Mutations in a minibinder designed against UPF0234 protein FBF37_01785

Target, UPF0234 protein FBF37_01785: MAQFSFDIESTFNKPEMNNVHQLVVREIANRFDFKGTPADVEWLPDKKGFKVIGADEFQVQSIIDMIGRQLAKRNMTSKVLDLGGAHNAANMRAWQDVPFKDGLSQENAKKITKLLKEAHPKVKTQIQGDSVRCTSNSKDELQSVMATLNQADFDFPLSFGNYR

Starting binder: SKEKMTKETNEELKKVLERLKKKIEKEKDPKLRDDYQIIYDLAARYLKKGKASEKQAEAAIKIIEKIEKQ

All structures and effects on binding described here came from a structure prediction model and are presumably reasonable estimates, but none was measured.

1. The double mutant K2N/A59G was predicted to bind much more tightly than the starting binder. Position 2, in a loop, had no steady target contact with either residue. In helix 3, A59 had rested against target D56, whereas G59 only grazed target D56 and F58. Binder S53 gained a hydrogen bond to target E57, and binder K55 came to lie against the same residue. Removing the methyl group may have let this region settle closer, although this mutant alone could not separate the two mutations. Both were carried forward in the parent, the best design so far.

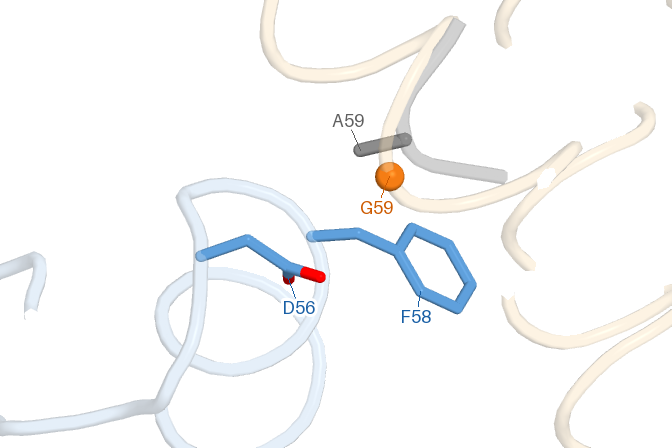
A59G with target D56 and F58, showing the old side chain in gray, the new one in orange and target residues in blue. The close-ups each come from a single predicted structure, whose polar contacts are dashed; the discussion ignores those that don't recur across predictions.

2. A60G was strongly disfavored by the calculation. In helix 3, A60 had sat against the ring of target F58, which glycine scarcely reached, and binder K55 lost its contact with target E57. The methyl group probably supplied useful nonpolar packing, and glycine may also have loosened the helix.

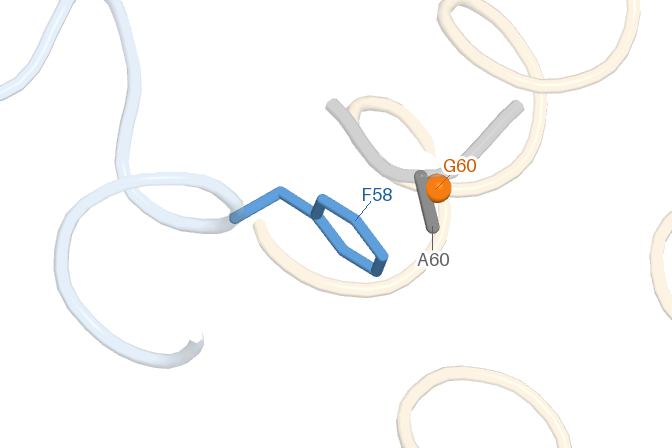
A60G with target F58.

3. I39V/R45A, both in helix 2, was inferior to the parent by the score. I39 had touched target F32, D33 and F58; the shorter valine kept both phenylalanines but not D33. R45 had formed a salt bridge with target D65, whereas alanine made no steady contact. Either loss could have contributed.

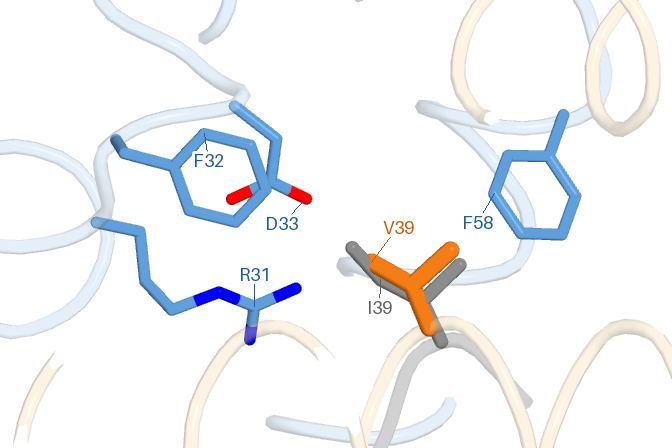
I39V with target R31, F32, D33 and F58.

4. G59A was predicted to bind far more weakly than the parent. The restored alanine again leaned on target D56, and the contacts of binder S53 and K55 with target E57 disappeared. Because N2 was still present, this reversion pointed to G59 as the main source of the earlier gain. Even a methyl group here appeared to keep the neighboring binder residues from reaching the target.

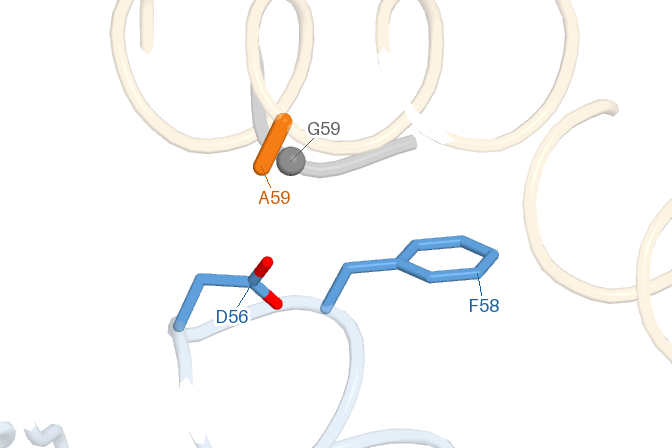
G59A with target D56 and F58.

5. L42A was expected to reduce affinity. From helix 2, leucine had spanned target F58, Q61 and S62, while alanine reached only F58. The smaller side chain presumably left part of this helical surface of the target uncovered.

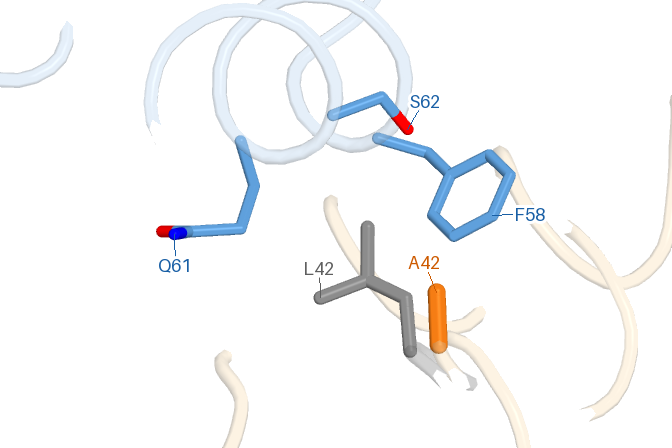
L42A with target F58, Q61 and S62.

6. The calculation strongly disfavored L42Y. The mutant could not be placed reliably on the target, so no tyrosine contacts could be assigned. A rigid ring bearing a hydroxyl may have been too large for the space that leucine occupied beside target F58, Q61 and S62.

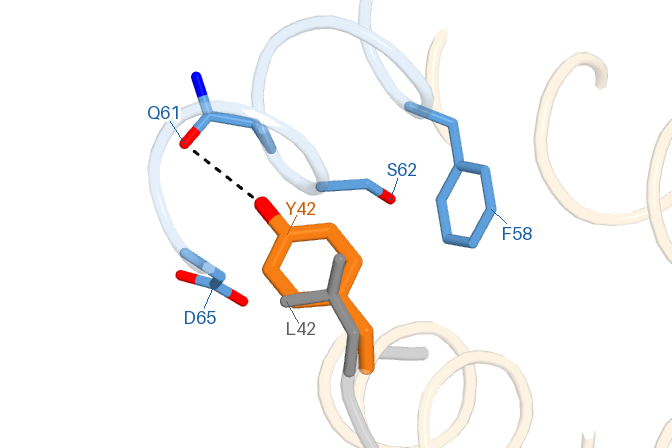
L42Y with target F58, Q61, S62 and D65.

7. L42F was far inferior by the score. Phenylalanine kept the leucine's contacts and added target D65, and binder Q56 gained a hydrogen bond to target E57. However, binder S53 and K55 lost their hold on target E57, and binder I63 parted from target D33. The ring seemed to shift the binder at a cost elsewhere. Together, the alanine, tyrosine and phenylalanine mutants suggested that position 42 suited a medium-sized aliphatic side chain.

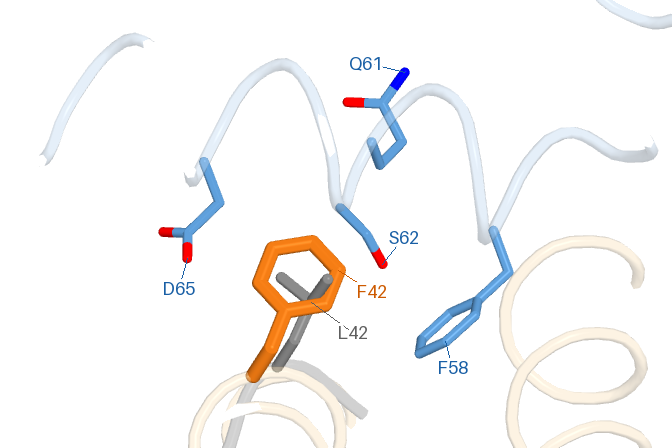
L42F with target F58, Q61, S62 and D65.

8. A large drop in affinity was predicted for R45E/Q56E. The salt bridge from position 45 to target D65 was lost. In helix 3, E56 still lay against target E57, as glutamine had, and also touched target Q61, but it now brought two negative charges close together. Binder L42 lost contact with target Q61. Adding acids opposite an acidic surface was a plausible cause, although the two mutations' shares were unresolved.

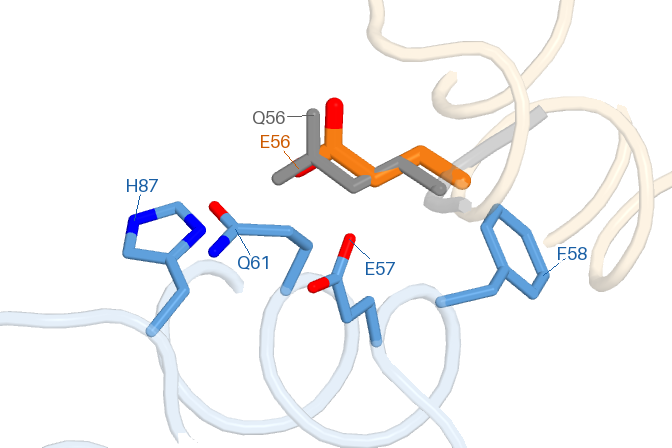
Q56E with target E57, F58, Q61 and H87.

9. A43E/Q56K was strongly disfavored relative to the parent. In the parent, A43 of helix 2 rested on target F58 and Q56 on target E57, but the mutant yielded no trustworthy binding arrangement. Glutamate may have forced a charge and extra bulk against the aromatic ring. Lysine might have been expected to complement target E57, but its own effect could not be judged.

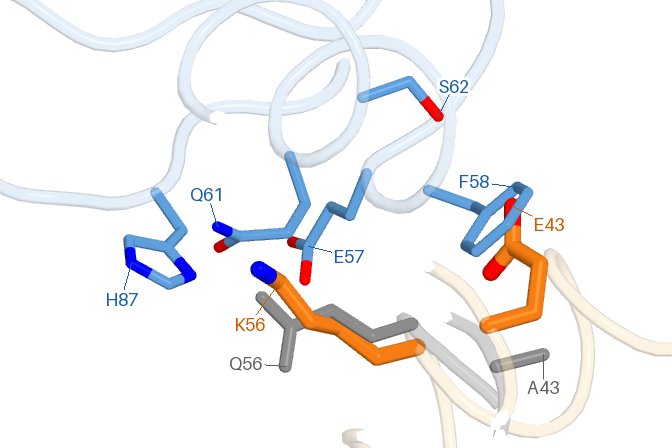
Q56K and A43E, laid onto the parent's pose, with target E57, F58, Q61, S62 and H87.

10. I38L left predicted affinity essentially unchanged. In helix 2, isoleucine had only brushed target R31, and leucine lay against target R69 instead. The exchange of one arginine neighbor for another brought no evident benefit, and I38 was retained.

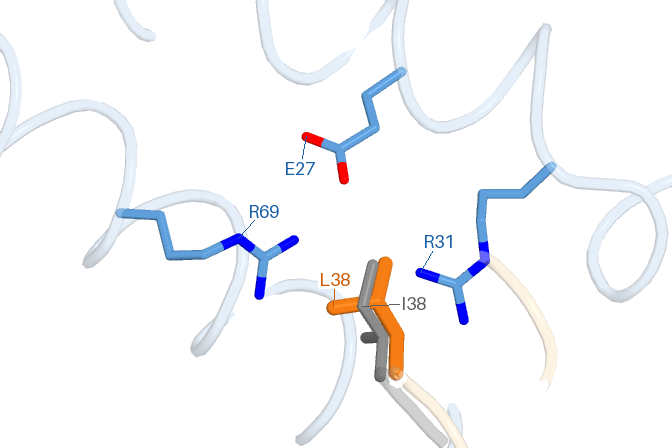
I38L with target E27, R31 and R69.

11. R45K was about equal to the parent by the score. Lysine made only slight contact with target D65, in place of the arginine's salt bridge. A well-formed bridge therefore seemed dispensable when the positive charge remained nearby. This fitted the poorer results of the alanine and glutamate mutants, though each of those carried a second mutation. R45 was kept.

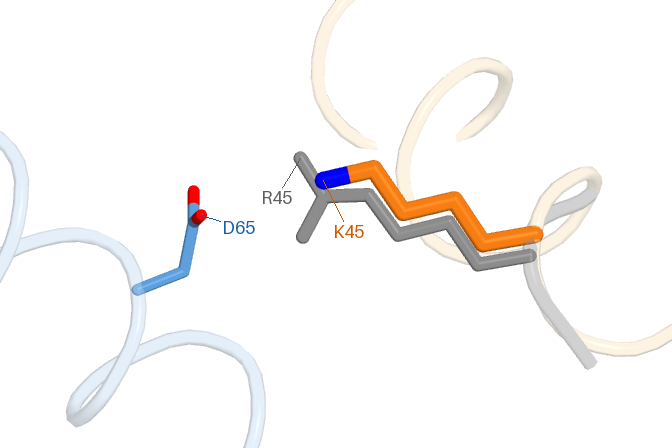
R45K with target D65.

12. K31L was expected to reduce affinity sharply. In helix 2, the lysine had donated a hydrogen bond to the backbone of target N30. Leucine has no side-chain donor and made no lasting contact with the target. The size of the effect suggested that this polar link helped anchor the binder.

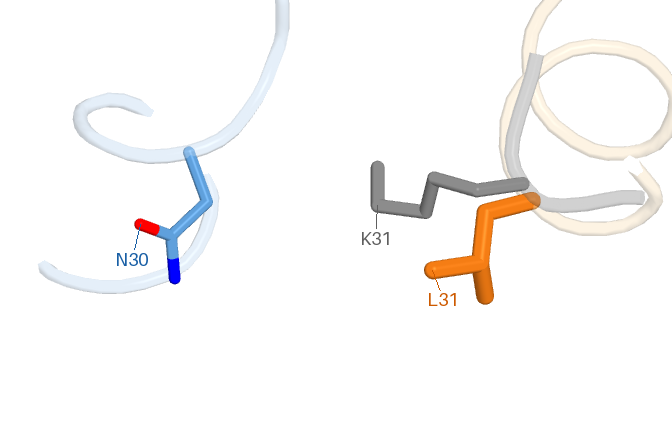
K31L with target N30.

13. G59W was predicted to bind much more weakly. Glycine had fitted beside target D56 and F58 with minimal contact, whereas the tryptophan mutant gave no dependable model of the complex. As with alanine, the likely explanation was a lack of room for a side chain.

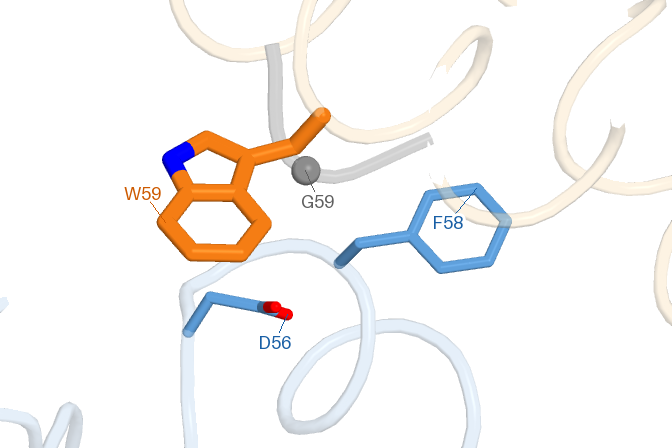
G59W with target D56 and F58.

14. The calculation disfavored Q56R. Arginine lay against target E57, as glutamine had, but formed no salt bridge despite its opposite charge. The contacts did not explain the decline. No mutant with a charge of either sign at position 56 matched the parent, although only this one tested the position alone.

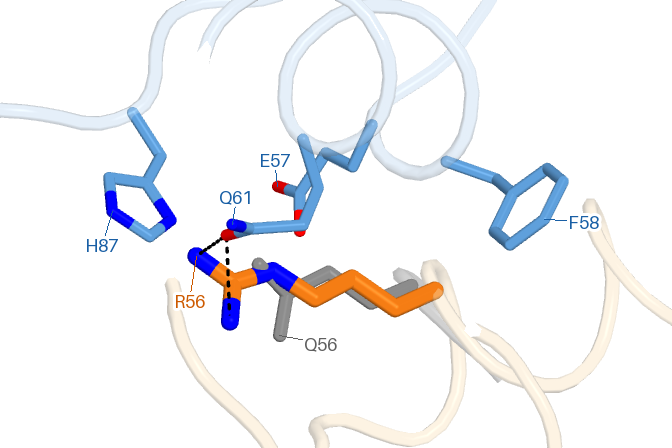
Q56R with target E57, F58, Q61 and H87.

15. A43L/Q70R was markedly inferior by the score. L43 still met target F58, and the C-terminal residue 70 remained only marginally in contact with target F32. Elsewhere, binder I39 lost target D33 and F58, and binder L42 moved from target Q61 toward D65. New contacts, from binder I38 to target R69 and a salt bridge from binder K55 to target E57, did not compensate. The larger residue at 43 may have pushed helix 2 out of place, but Q70R could not be excluded as a cause.

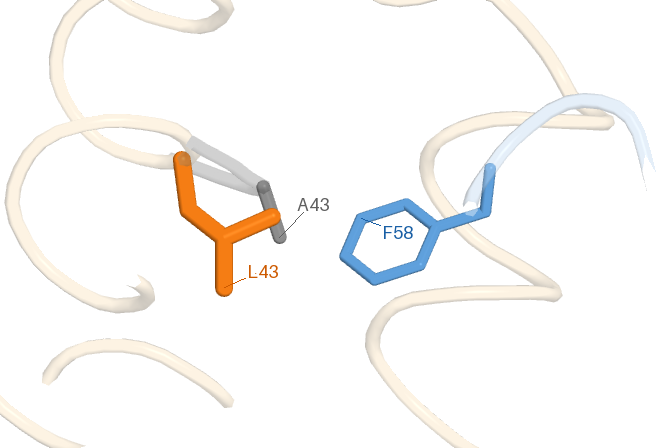
A43L with target F58.

16. K31H/A43G was predicted to weaken binding greatly. The shorter histidine did not reproduce the lysine's hydrogen bond to the backbone of target N30, and glycine gave up the alanine's contact with target F58. Given the K31L result, losing the lysine might have been enough, so the cost of A43G remained uncertain.

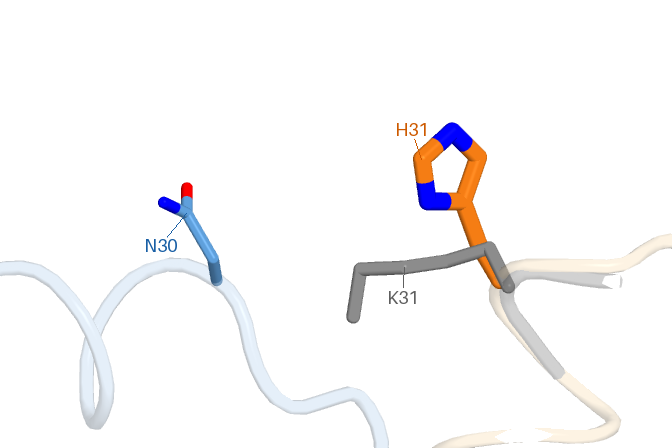
K31H with target N30.

17. The calculation was indifferent to I38F. Where isoleucine had just skimmed target R31, phenylalanine lay against target R31, S62, M66 and R69. The contacts did not show why this broader coverage brought no gain. Position 38 appeared tolerant of different hydrophobic residues, and the parent was unchanged.

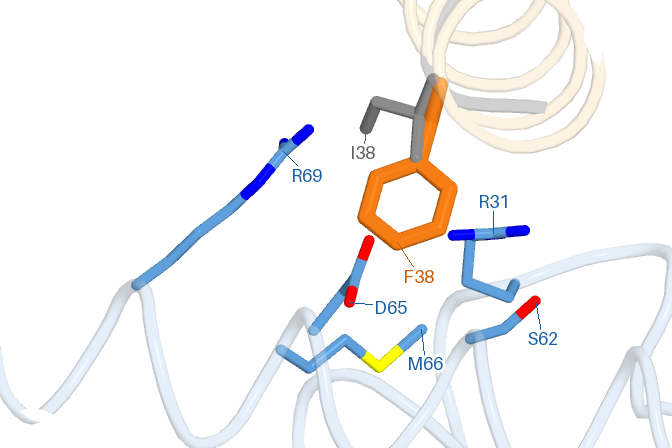
I38F with target R31, S62, D65, M66 and R69.

18. Y46F was expected to enhance affinity. In helix 2, tyrosine had rested against target F58; phenylalanine kept that contact and added target Q61. The hydroxyl had made no hydrogen bond to the target, so removing it may have let the ring sit closer without burying an unpaired polar group. This mutant became the parent.

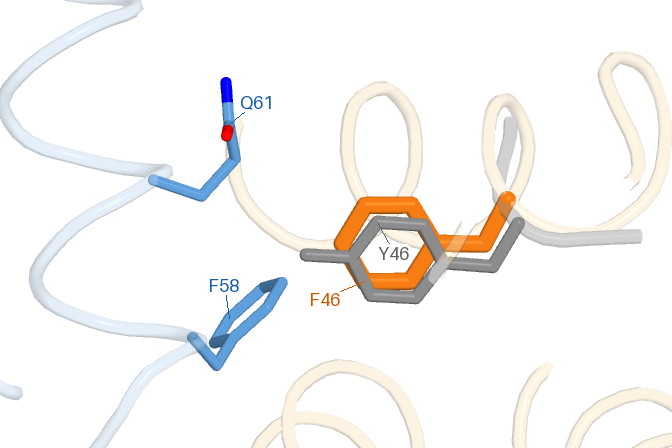
Y46F with target F58 and Q61.

19. E54Q was comparable to the new parent by the score. Neither glutamate nor glutamine at this helix 3 position made steady contact with the target, which probably explained why removing the charge mattered little. E54 was retained.

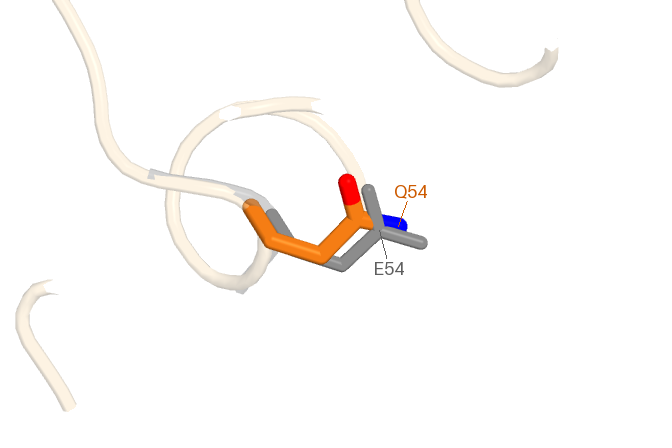
E54Q, with no target residue close enough to be drawn.

The best design overall carried K2N, Y46F and A59G. Its interface was modelled with confidence, and it was predicted to bind far more tightly than the starting binder.

Final binder: SNEKMTKETNEELKKVLERLKKKIEKEKDPKLRDDYQIIYDLAARFLKKGKASEKQAEGAIKIIEKIEKQ

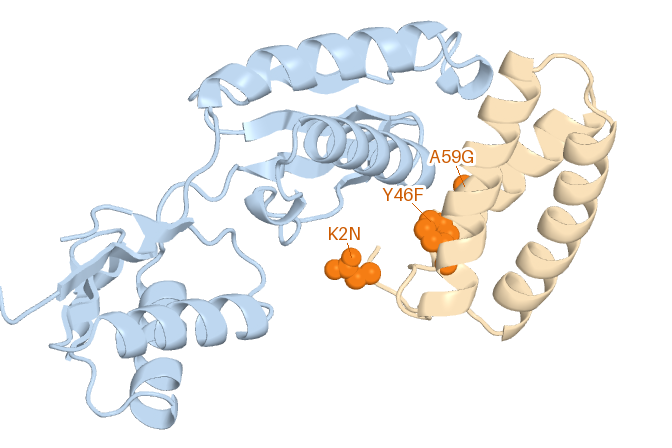
The final complex, with the target in pale blue, the binder in pale orange and side chains that differ from the start as orange spheres.

Overall, the predictions favored a close, largely nonpolar fit from helices 2 and 3 around two target phenylalanines. Target F58 was surrounded by binder I39, L42, A43, F46, A60 and I63. Target F32 was met by binder L32, D35, Y36, I39 and I67, of which only I39 was varied. Position 42 preferred leucine to smaller or aromatic residues, 46 preferred phenylalanine to tyrosine, and 60 preferred alanine to glycine. Alanine also looked safest at 43, although that evidence came only from double mutants. Position 59 was best with no side chain, apparently allowing binder S53 and K55 to reach target E57.

Among polar residues, the predictions favored lysine at 31 for its hydrogen bond to the backbone of target N30, and either arginine or lysine at 45, near target D65. They also favored neutral glutamine at 56, which in the final model lay against target E57 and hydrogen-bonded to target Q61. Positions 38 and 54 tolerated the mutations tried. The calculations argued against added bulk at 42, 59 and probably 43, against losing K31 or the methyl group of A60, and, less certainly, against acidic residues facing target E57 and D65.